User: The target is a heavy-metal-associated domain-containing protein from Eubacteriales: MRVFMSKQYLLEGLCCEKCAAKIEKGINQLGGVQKAAVDPETTILSIDFKPDATADSLFEEIKKIVETNDPDVVIKNGVA

The starting binder is a nanobody: QVKLQESGGGLVQPGGSLRLSCASSVPVSTIDRNGWYRQAPGKQRELVAGIYSGGGTSYADSVKGRFTISRDDAKNTVFLQMNSLTTEDTAVYYCNAIKFEGELFNPYWGQGTQVTVSS

Co-folded model of the target and the binder:
Amino acid sequence: MRVFMSKQYLLEGLCCEKCAAKIEKGINQLGGVQKAAVDPETTILSIDFKPDATADSLFEEIKKIVETNDPDVVIKNGVA
Amino acid sequence: QVKLQESGGGLVQPGGSLRLSCASSVPVSTIDRNGWYRQAPGKQRELVAGIYSGGGTSYADSVKGRFTISRDDAKNTVFLQMNSLTTEDTAVYYCNAIKFEGELFNPYWGQGTQVTVSS
């Protein structure tokens, strides 16, 4: 049985709801993404991945979407 | 657990200044993002200012040039300097911390401090 993988990132420098919405929309359109949400209040990006995808395999595409929609934002992930 | 305690609120005349403080129960150097938020009666809570562990800051358009967020690691405190206050700035101001723990960014909130701008 496959379990959906979830990952959170901090979008450092995110300053507007319009930018948050564009990032969210772009990430939701990626193959391999089940659901993505950007919380403009906390600047946290949350992504649920489809069973055949991993966060590592999609990270560069996610980063490109973030940077394209707001070049001043730096995407950070947590390291356990 | 991160415990946050705001202070420095009060009554001030338009054009005046206040400095809010937010004391943290953990070193602020271990917090990924600190923020100041405000909520006026009958309105939704809004972000006022944010500061990230790398030093980057962000501000709501309504406060740019008037408010400054800062962190003092030695005092374990986050500050919001508020200048050129108007009645539109009247609200309860909340301190926030976001700390990565395990696999999640966890938000923590203070109790709030009242700021009233009135002639």
């Amino acid at each position: 049985m496959r379990v959906f993988m979830s990952k959170q990132y901090l979008l450092e420098g995110l300053c507007c709801e319009k930018c948050a919405a564009k990032i969210e929309k772009g990430i939701n359109q990626l193959g391999g993404v089940q659901k993505a949400a950007v919380d403009p209040e906390t600047t946290i990006l949350s992504i649920d991945f489809k069973p055949d995808a991993t966060a590592d395999s999609l990270f560069e595409e996610i980063k490109k979407i973030v940077e394209t929609n707001d070049p001043d934002v730096v995407i950070k992930n947590g390291v356990a | 657990q991160v415990k946050l305690q705001e202070s420095g609120g009060g009554l001030v005349q338009p054009g005046g200044s206040l400095r809010l403080s937010c004391a943290s129960s953990v070193p602020v150097s271990t917090i990924d993002r600190n923020g100041w938020y405000r909520q006026a009666p009958g309105k939704q809570r809004e972000l006022v200012a944010g500061i990230y562990s790398g030093g980057g800051t962000s501000y709501a358009d309504s406060v740019k040039g008037r408010f400054t967020i800062s962190r003092d690691d030695a005092k374990n405190t986050v500050f919001l300097q508020m200048n050129s206050l108007t009645t539109e700035d009247t609200a309860v101001y909340y301190c926030n911390a976001i700390k990565f723990e395990g696999e999640l960014f966890n938000p923590y909130w203070g109790q709030g401090t009242q700021v009233t701008v009135s002639s």

Where do they meet?

Expert: All structures and outcomes here are computed predictions, with nothing measured at the bench. Numbering runs sequentially along each chain rather than following an antibody scheme.

The nanobody covers target strands and neighbouring loops. In CDR3, F105 lies against target Q8, Y9, L10 and I44, and its backbone hydrogen-bonds to Q8. Binder I98 meets target T42 and I44, binder F100 rests on target G78 and V79, and binder L104 touches target Q8.

In CDR2, Y52 covers target L10, E12 and G13 and hydrogen-bonds to T43, while R33 in CDR1 leans on target L10. Framework residues Y37, R45 and W109 surround target E41, with R45 forming a salt bridge.

User: The first trial is F100->W, in CDR3. What happens?

Expert: Predicted binding is about the same. The larger indole rests on target G78 and V79 just as the phenyl ring does. Binder Y52 gains a hydrogen bond to the backbone of target L11, without evident benefit. The starting design remains the parent sequence, the best so far and the basis for the next trial.

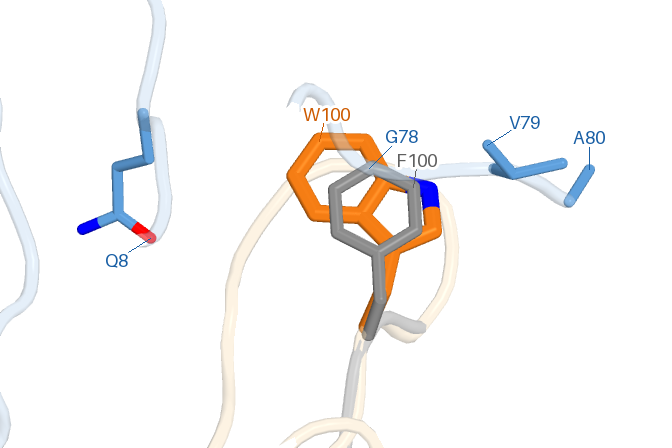
F100->W beside target Q8, G78, V79 and A80, with the old side chain gray, the new one orange and target residues blue. Here and below, any dashes link polar atoms that lie close in one sampled model; some don't hold up in repeat predictions, and the text doesn't count them.

User: And F100->Y?

Expert: Predicted affinity is essentially unchanged. Tyrosine keeps the contact with target G78 but loses V79, and its hydroxyl finds no steady partner. The parent sequence keeps F100.

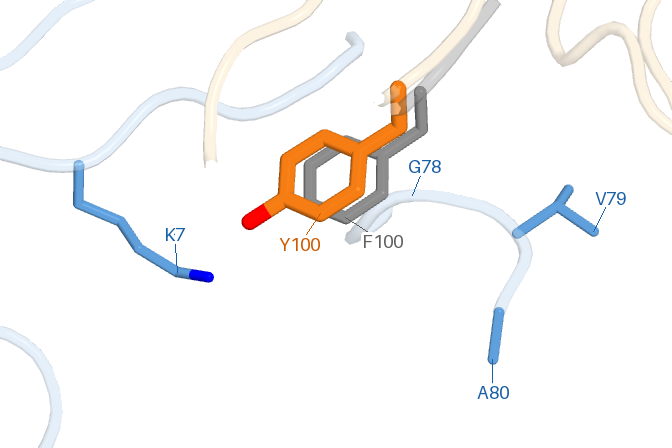
F100->Y with target K7, G78, V79 and A80.

User: What does S53->M do in CDR2?

Expert: It is predicted to improve binding. The small polar serine only grazes target E12, and the longer, hydrophobic methionine has no persistent target contact, so the contacts do not explain the gain. M53 enters the parent sequence.

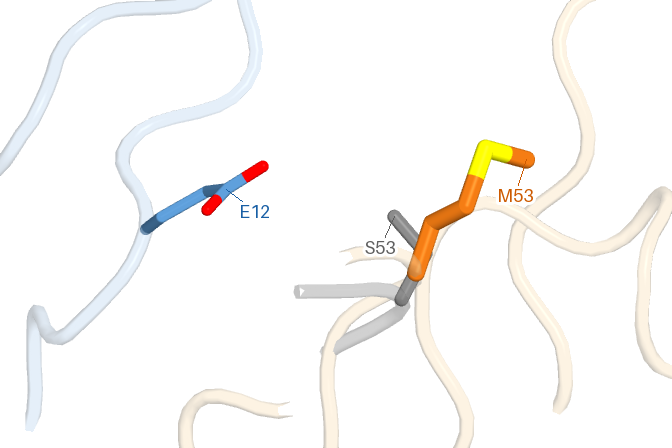
S53->M with target E12.

User: How about F100->N/L104->F/N106->R, all in CDR3?

Expert: Predicted binding is much weaker. N100 only brushes target G78 and V79, where phenylalanine sits closely. Binder position 104 still meets target Q8, and 106 has no steady contact before or after. Binder R33 gains a hydrogen bond to the target E41 backbone, and binder F105 reaches target N77. Losing the ring at 100 may outweigh these gains, but this trial cannot separate the substitutions. None is kept.

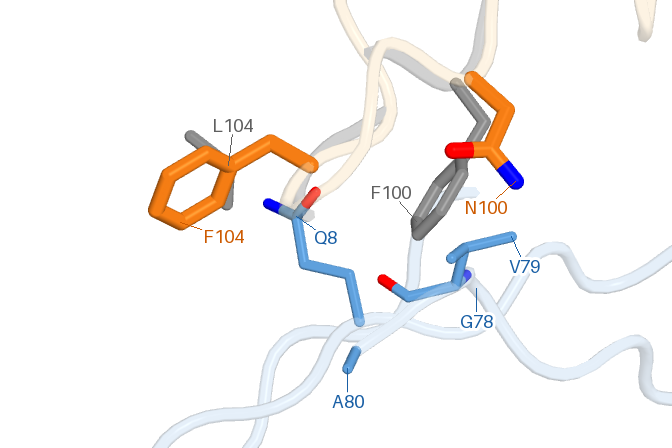
F100->N/L104->F with target Q8, G78, V79 and A80.

User: What about F100->N alone?

Expert: It is predicted to destabilize the complex severely. With a small amide replacing the ring against target G78 and V79, the nanobody has no reliable placement. This substitution alone is thus enough for a large loss in the present parent sequence, which stays as it is.

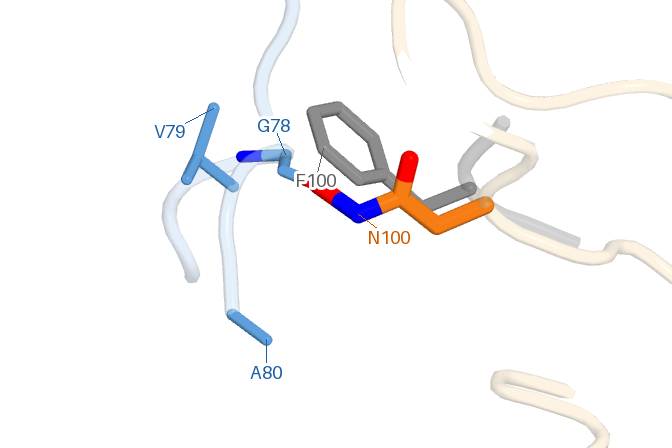
F100->N with target G78, V79 and A80.

User: What comes of Y52->T/L104->D/F105->N, across CDR2 and CDR3?

Expert: The combination is expected to hurt badly. It removes both aromatic rings around target L10 and puts a charge in place of the leucine beside target Q8. The resulting pose is too uncertain to read. Lost hydrophobic contact is a plausible cause, though no single substitution can be blamed, and all are dropped.

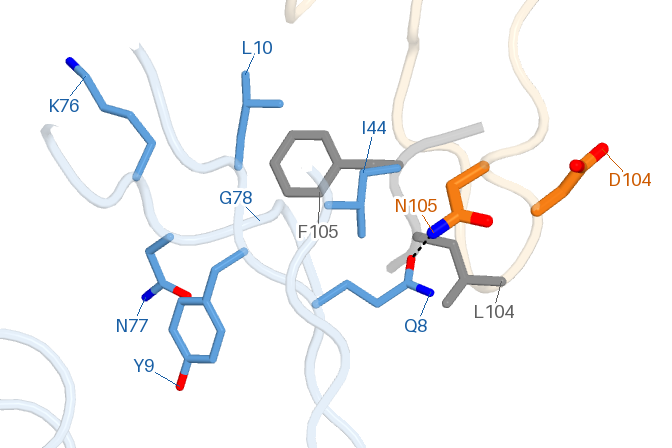
L104->D/F105->N with target Q8, Y9, L10, I44 and K76 to G78.

User: And R33->F/G102->Y/L104->F, across CDR1 and CDR3?

Expert: Predicted affinity is higher. F33 touches target L10 more lightly than arginine does, Y102 just reaches target A80 where glycine has no steady contact, and F104 keeps leucine's contact with target Q8. Binder F105 adds target N77, while binder Y52 loses its hydrogen bond to target T43.

These modest changes single out no substitution, although replacing a flexible glycine might steady CDR3. All three join the parent sequence.

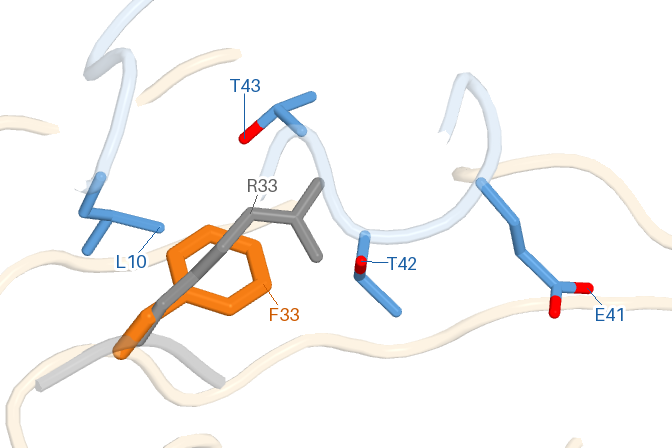
R33->F with target L10, E41, T42 and T43.

User: How does I98->F fare, near the start of CDR3?

Expert: It is predicted to impair binding greatly. Isoleucine fits among target L10, T42 and I44, whereas phenylalanine yields no dependable pose. Both are hydrophobic, so the ring's size or shape is the likelier problem. I98 stays.

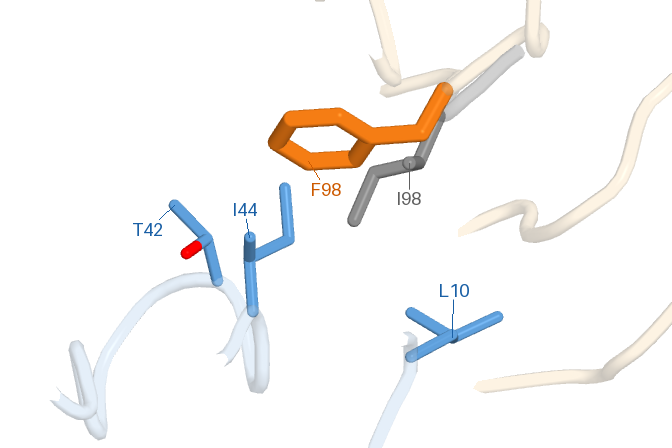
I98->F with target L10, T42 and I44.

User: What about Y52->L, in CDR2?

Expert: Predicted binding is far weaker. Tyrosine lies against target L10 and E12 and hydrogen-bonds to the backbone of G13. Leucine offers neither a flat ring nor a hydroxyl, which may be why this variant cannot be placed with confidence. Y52 is retained.

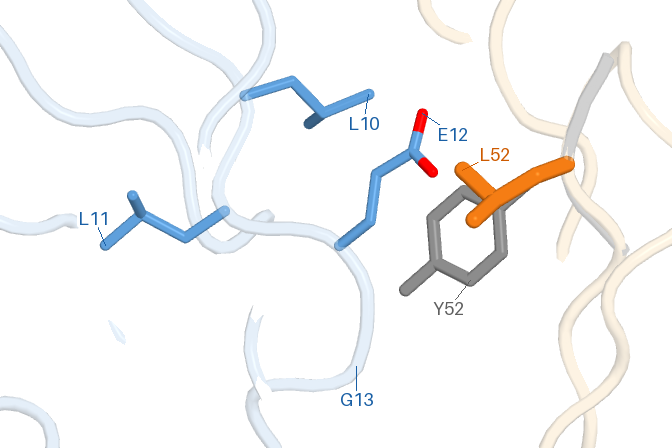
Y52->L, laid onto the parent sequence's pose, with target L10, L11, E12 and G13.

User: What does F100->Y do in the current parent sequence?

Expert: It leaves predicted binding about level. Tyrosine holds target G78 and V79 but gives up phenylalanine's contact with A80, while binder P107 picks up target I44. The hydroxyl again seems to add little, and the substitution is not carried forward.

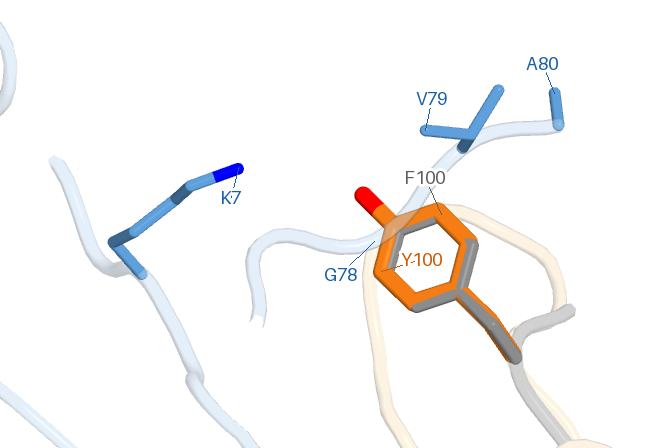
F100->Y beside target K7, G78, V79 and A80.

User: And F33->I/F100->V/F105->P, in CDR1 and CDR3?

Expert: Predicted affinity is much lower, and no trustworthy pose emerges. In the parent sequence, F33 skims target L10, F100 covers target G78 to A80, and F105 spans target Q8 to L10, I44, N77 and G78. Proline at 105 removes both that aromatic ring and the backbone NH, which could disrupt the hydrogen bond to target Q8. The other substitutions may also contribute, and the set is discarded.

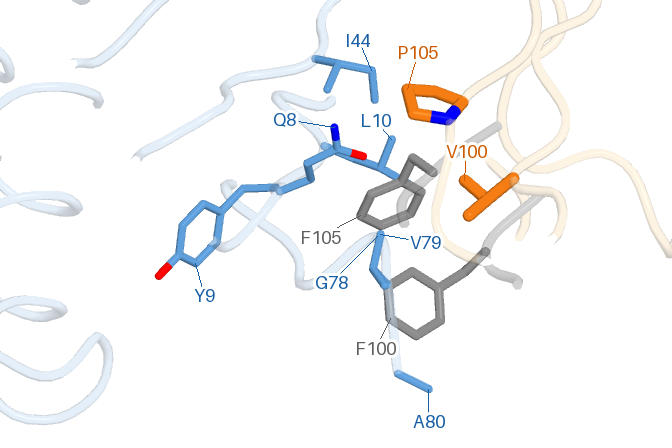
F100->V/F105->P with target Q8 to L10, I44 and G78 to A80.

User: What is the outcome of I98->L?

Expert: It is expected to hurt greatly. Leucine matches isoleucine in size, yet the fit against target L10, T42 and I44 gives way to an uncertain pose. Together with the phenylalanine result, this suggests that isoleucine's beta-branched shape matters, either for that fit or for the local backbone. The parent sequence keeps I98.

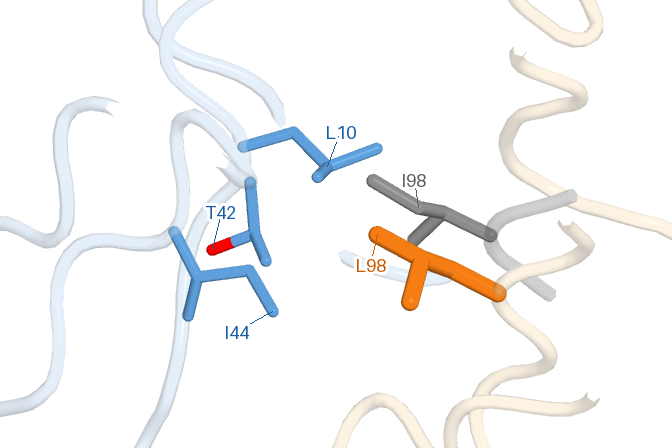
I98->L beside target L10, T42 and I44.

User: And Y52->S?

Expert: This is predicted to destabilize the complex sharply, leaving no clear binding arrangement. Serine has a hydroxyl but is probably too short to cover target L10 and E12 or reach the G13 backbone. Neither a small hydroxyl side chain nor leucine's hydrophobic bulk appears to replace Y52, which stays.

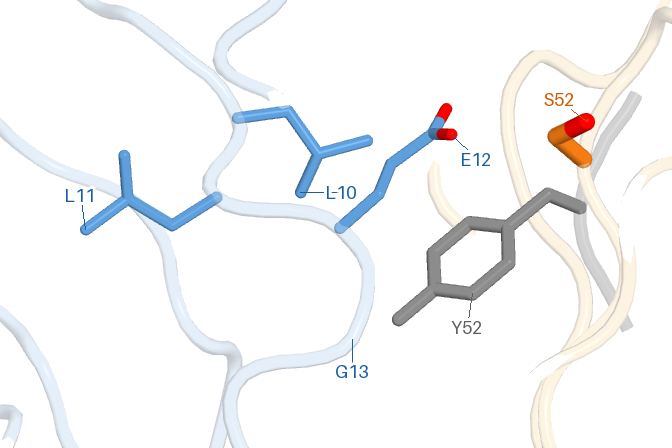
Y52->S with target L10, L11, E12 and G13.

User: How does F100->L compare?

Expert: Predicted binding is weaker. Leucine retains target G78 but loses V79 and A80. Binder Y52 also loses target L10, although binder F105 and P107 gain target K76 and I44, respectively. Leucine seems to surrender the ring's coverage without offering an interaction of its own in return, and it is not kept.

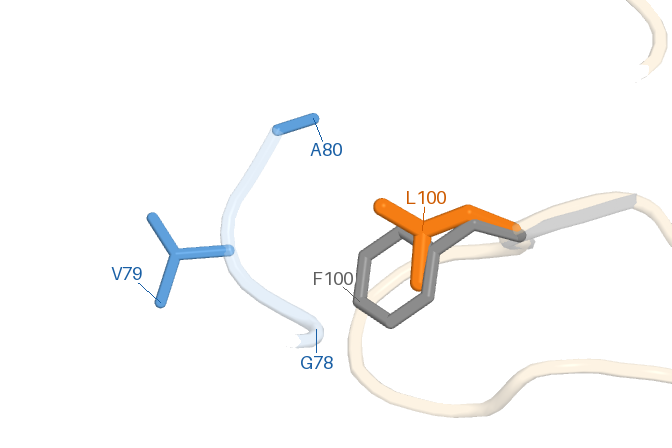
F100->L with target G78, V79 and A80.

User: What does F100->N do in this parent sequence?

Expert: Here it is predicted to improve binding. Asparagine trades the ring's spread over target G78 to A80 for contact with G78 and a hydrogen bond to the V79 backbone, which leucine's side chain cannot make. Binder E103 gains a salt bridge to target K7 and a backbone-to-backbone hydrogen bond with target Q8. Binder F105 adds target K76, while binder Y52 loses target L10.

The same substitution is strongly unfavorable before R33->F/G102->Y/L104->F, so that set may position CDR3 to make these polar bonds. N100 joins the parent sequence.

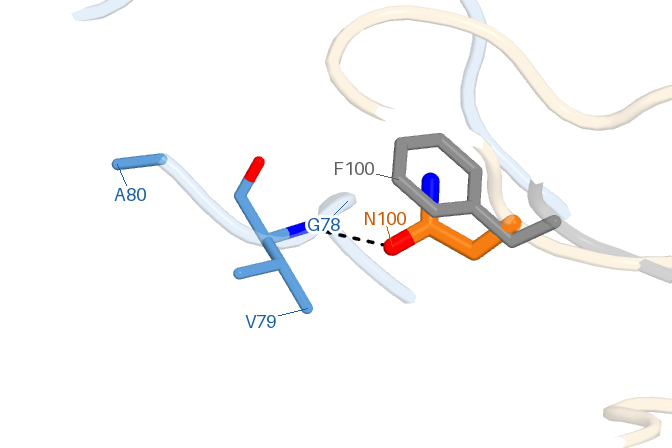
F100->N beside target G78, V79 and A80.

User: What about Y102->P, in CDR3?

Expert: Predicted affinity is far lower. Tyrosine only brushes target G78 and V79, so lost contact hardly explains why the variant lacks a credible pose. Proline's restricted backbone may distort the loop between binder N100 and E103. Y102 remains.

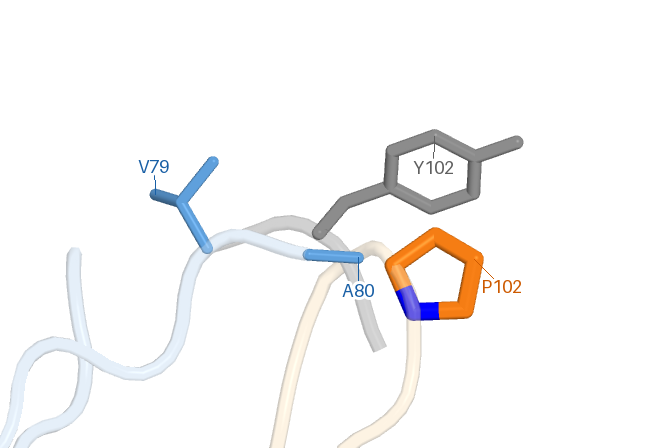
Y102->P with target V79 and A80.

User: And M53->Y/Y102->Q/F105->Q, in CDR2 and CDR3?

Expert: Together they are predicted to impair binding severely, with no reliable pose to inspect. In the parent sequence, M53 grazes target K76 and Y102 grazes target G78 and V79, whereas F105 is extensively engaged around target Y9, L10 and I44. Exchanging that ring for a flexible polar chain is the likeliest cause, though this trial does not isolate it. None is adopted.

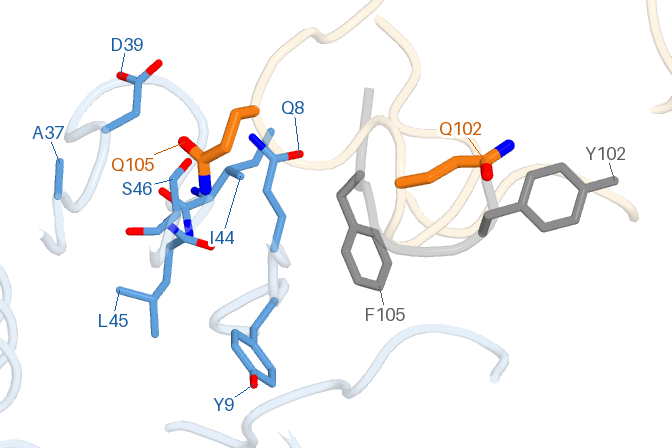
Y102->Q/F105->Q, laid onto the parent sequence's pose, with target Q8, Y9, A37, D39 and I44 to S46.

User: What happens with F105->Y?

Expert: Predicted binding is much weaker. Tyrosine keeps the backbone hydrogen bond to target Q8 and the contacts with Q8 to L10, I44 and G78, but loses K76 and N77. A salt bridge between binder D32 and target K76 also disappears. Binder N100 shifts its hydrogen bond from the backbone of target V79 to that of G78, and binder Y52 regains target L10. The added hydroxyl may fit poorly near target K76 and N77, disturbing nearby bonds. F105 stays.

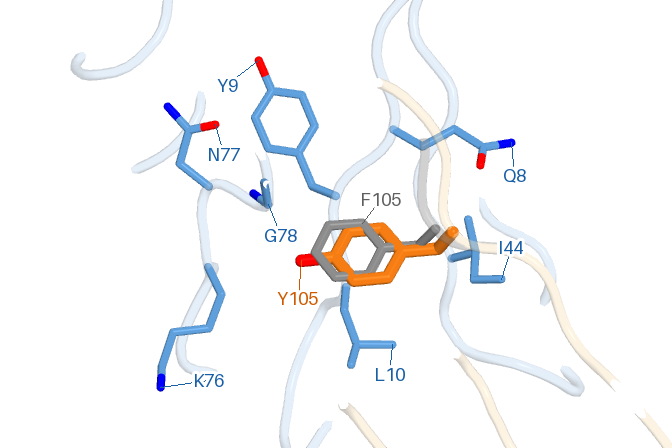
F105->Y with target Q8, Y9, L10, I44 and K76 to G78.

User: Which design is best overall?

Expert: It carries R33->F/S53->M/F100->N/G102->Y/L104->F. Its predicted binding is far stronger than the starting design's, and its interface is modelled with confidence.

Its sequence is: QVKLQESGGGLVQPGGSLRLSCASSVPVSTIDFNGWYRQAPGKQRELVAGIYMGGGTSYADSVKGRFTISRDDAKNTVFLQMNSLTTEDTAVYYCNAIKNEYEFFNPYWGQGTQVTVSS

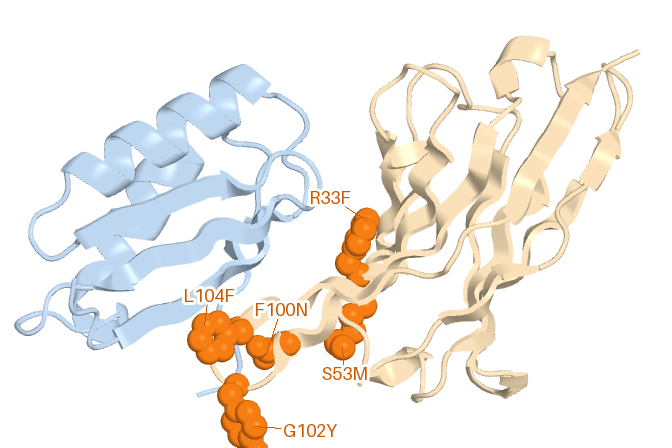
The whole final complex, with the target pale blue, the binder pale orange and side chains that differ from the start as orange spheres.

User: What does this target want from a binder?

Expert: The predictions favor a precisely shaped hydrophobic centre. That means phenylalanine at binder 105, against target Q8 to L10, I44 and K76 to G78, and isoleucine at binder 98, against target L10, T42 and I44. They also favor tyrosine at binder 52, lying on target E12 and hydrogen-bonding to the G13 backbone.

Polar contacts surround this centre. Binder E103 pairs with target K7 and Q8, binder D32 with target K76, and binder Y37, R45 and W109 with target E41, though no trial varies these positions. At binder 100, the aromatic residues tried perform alike, while asparagine does better only in the design carrying F33, Y102 and F104, where it bonds to the target V79 backbone. Methionine at binder 53 is favored for reasons the contacts leave open.

In the binder, the predictions argue against proline at 102, leucine at 100, smaller replacements for Y52, and even such conservative substitutions as I98->L and F105->Y.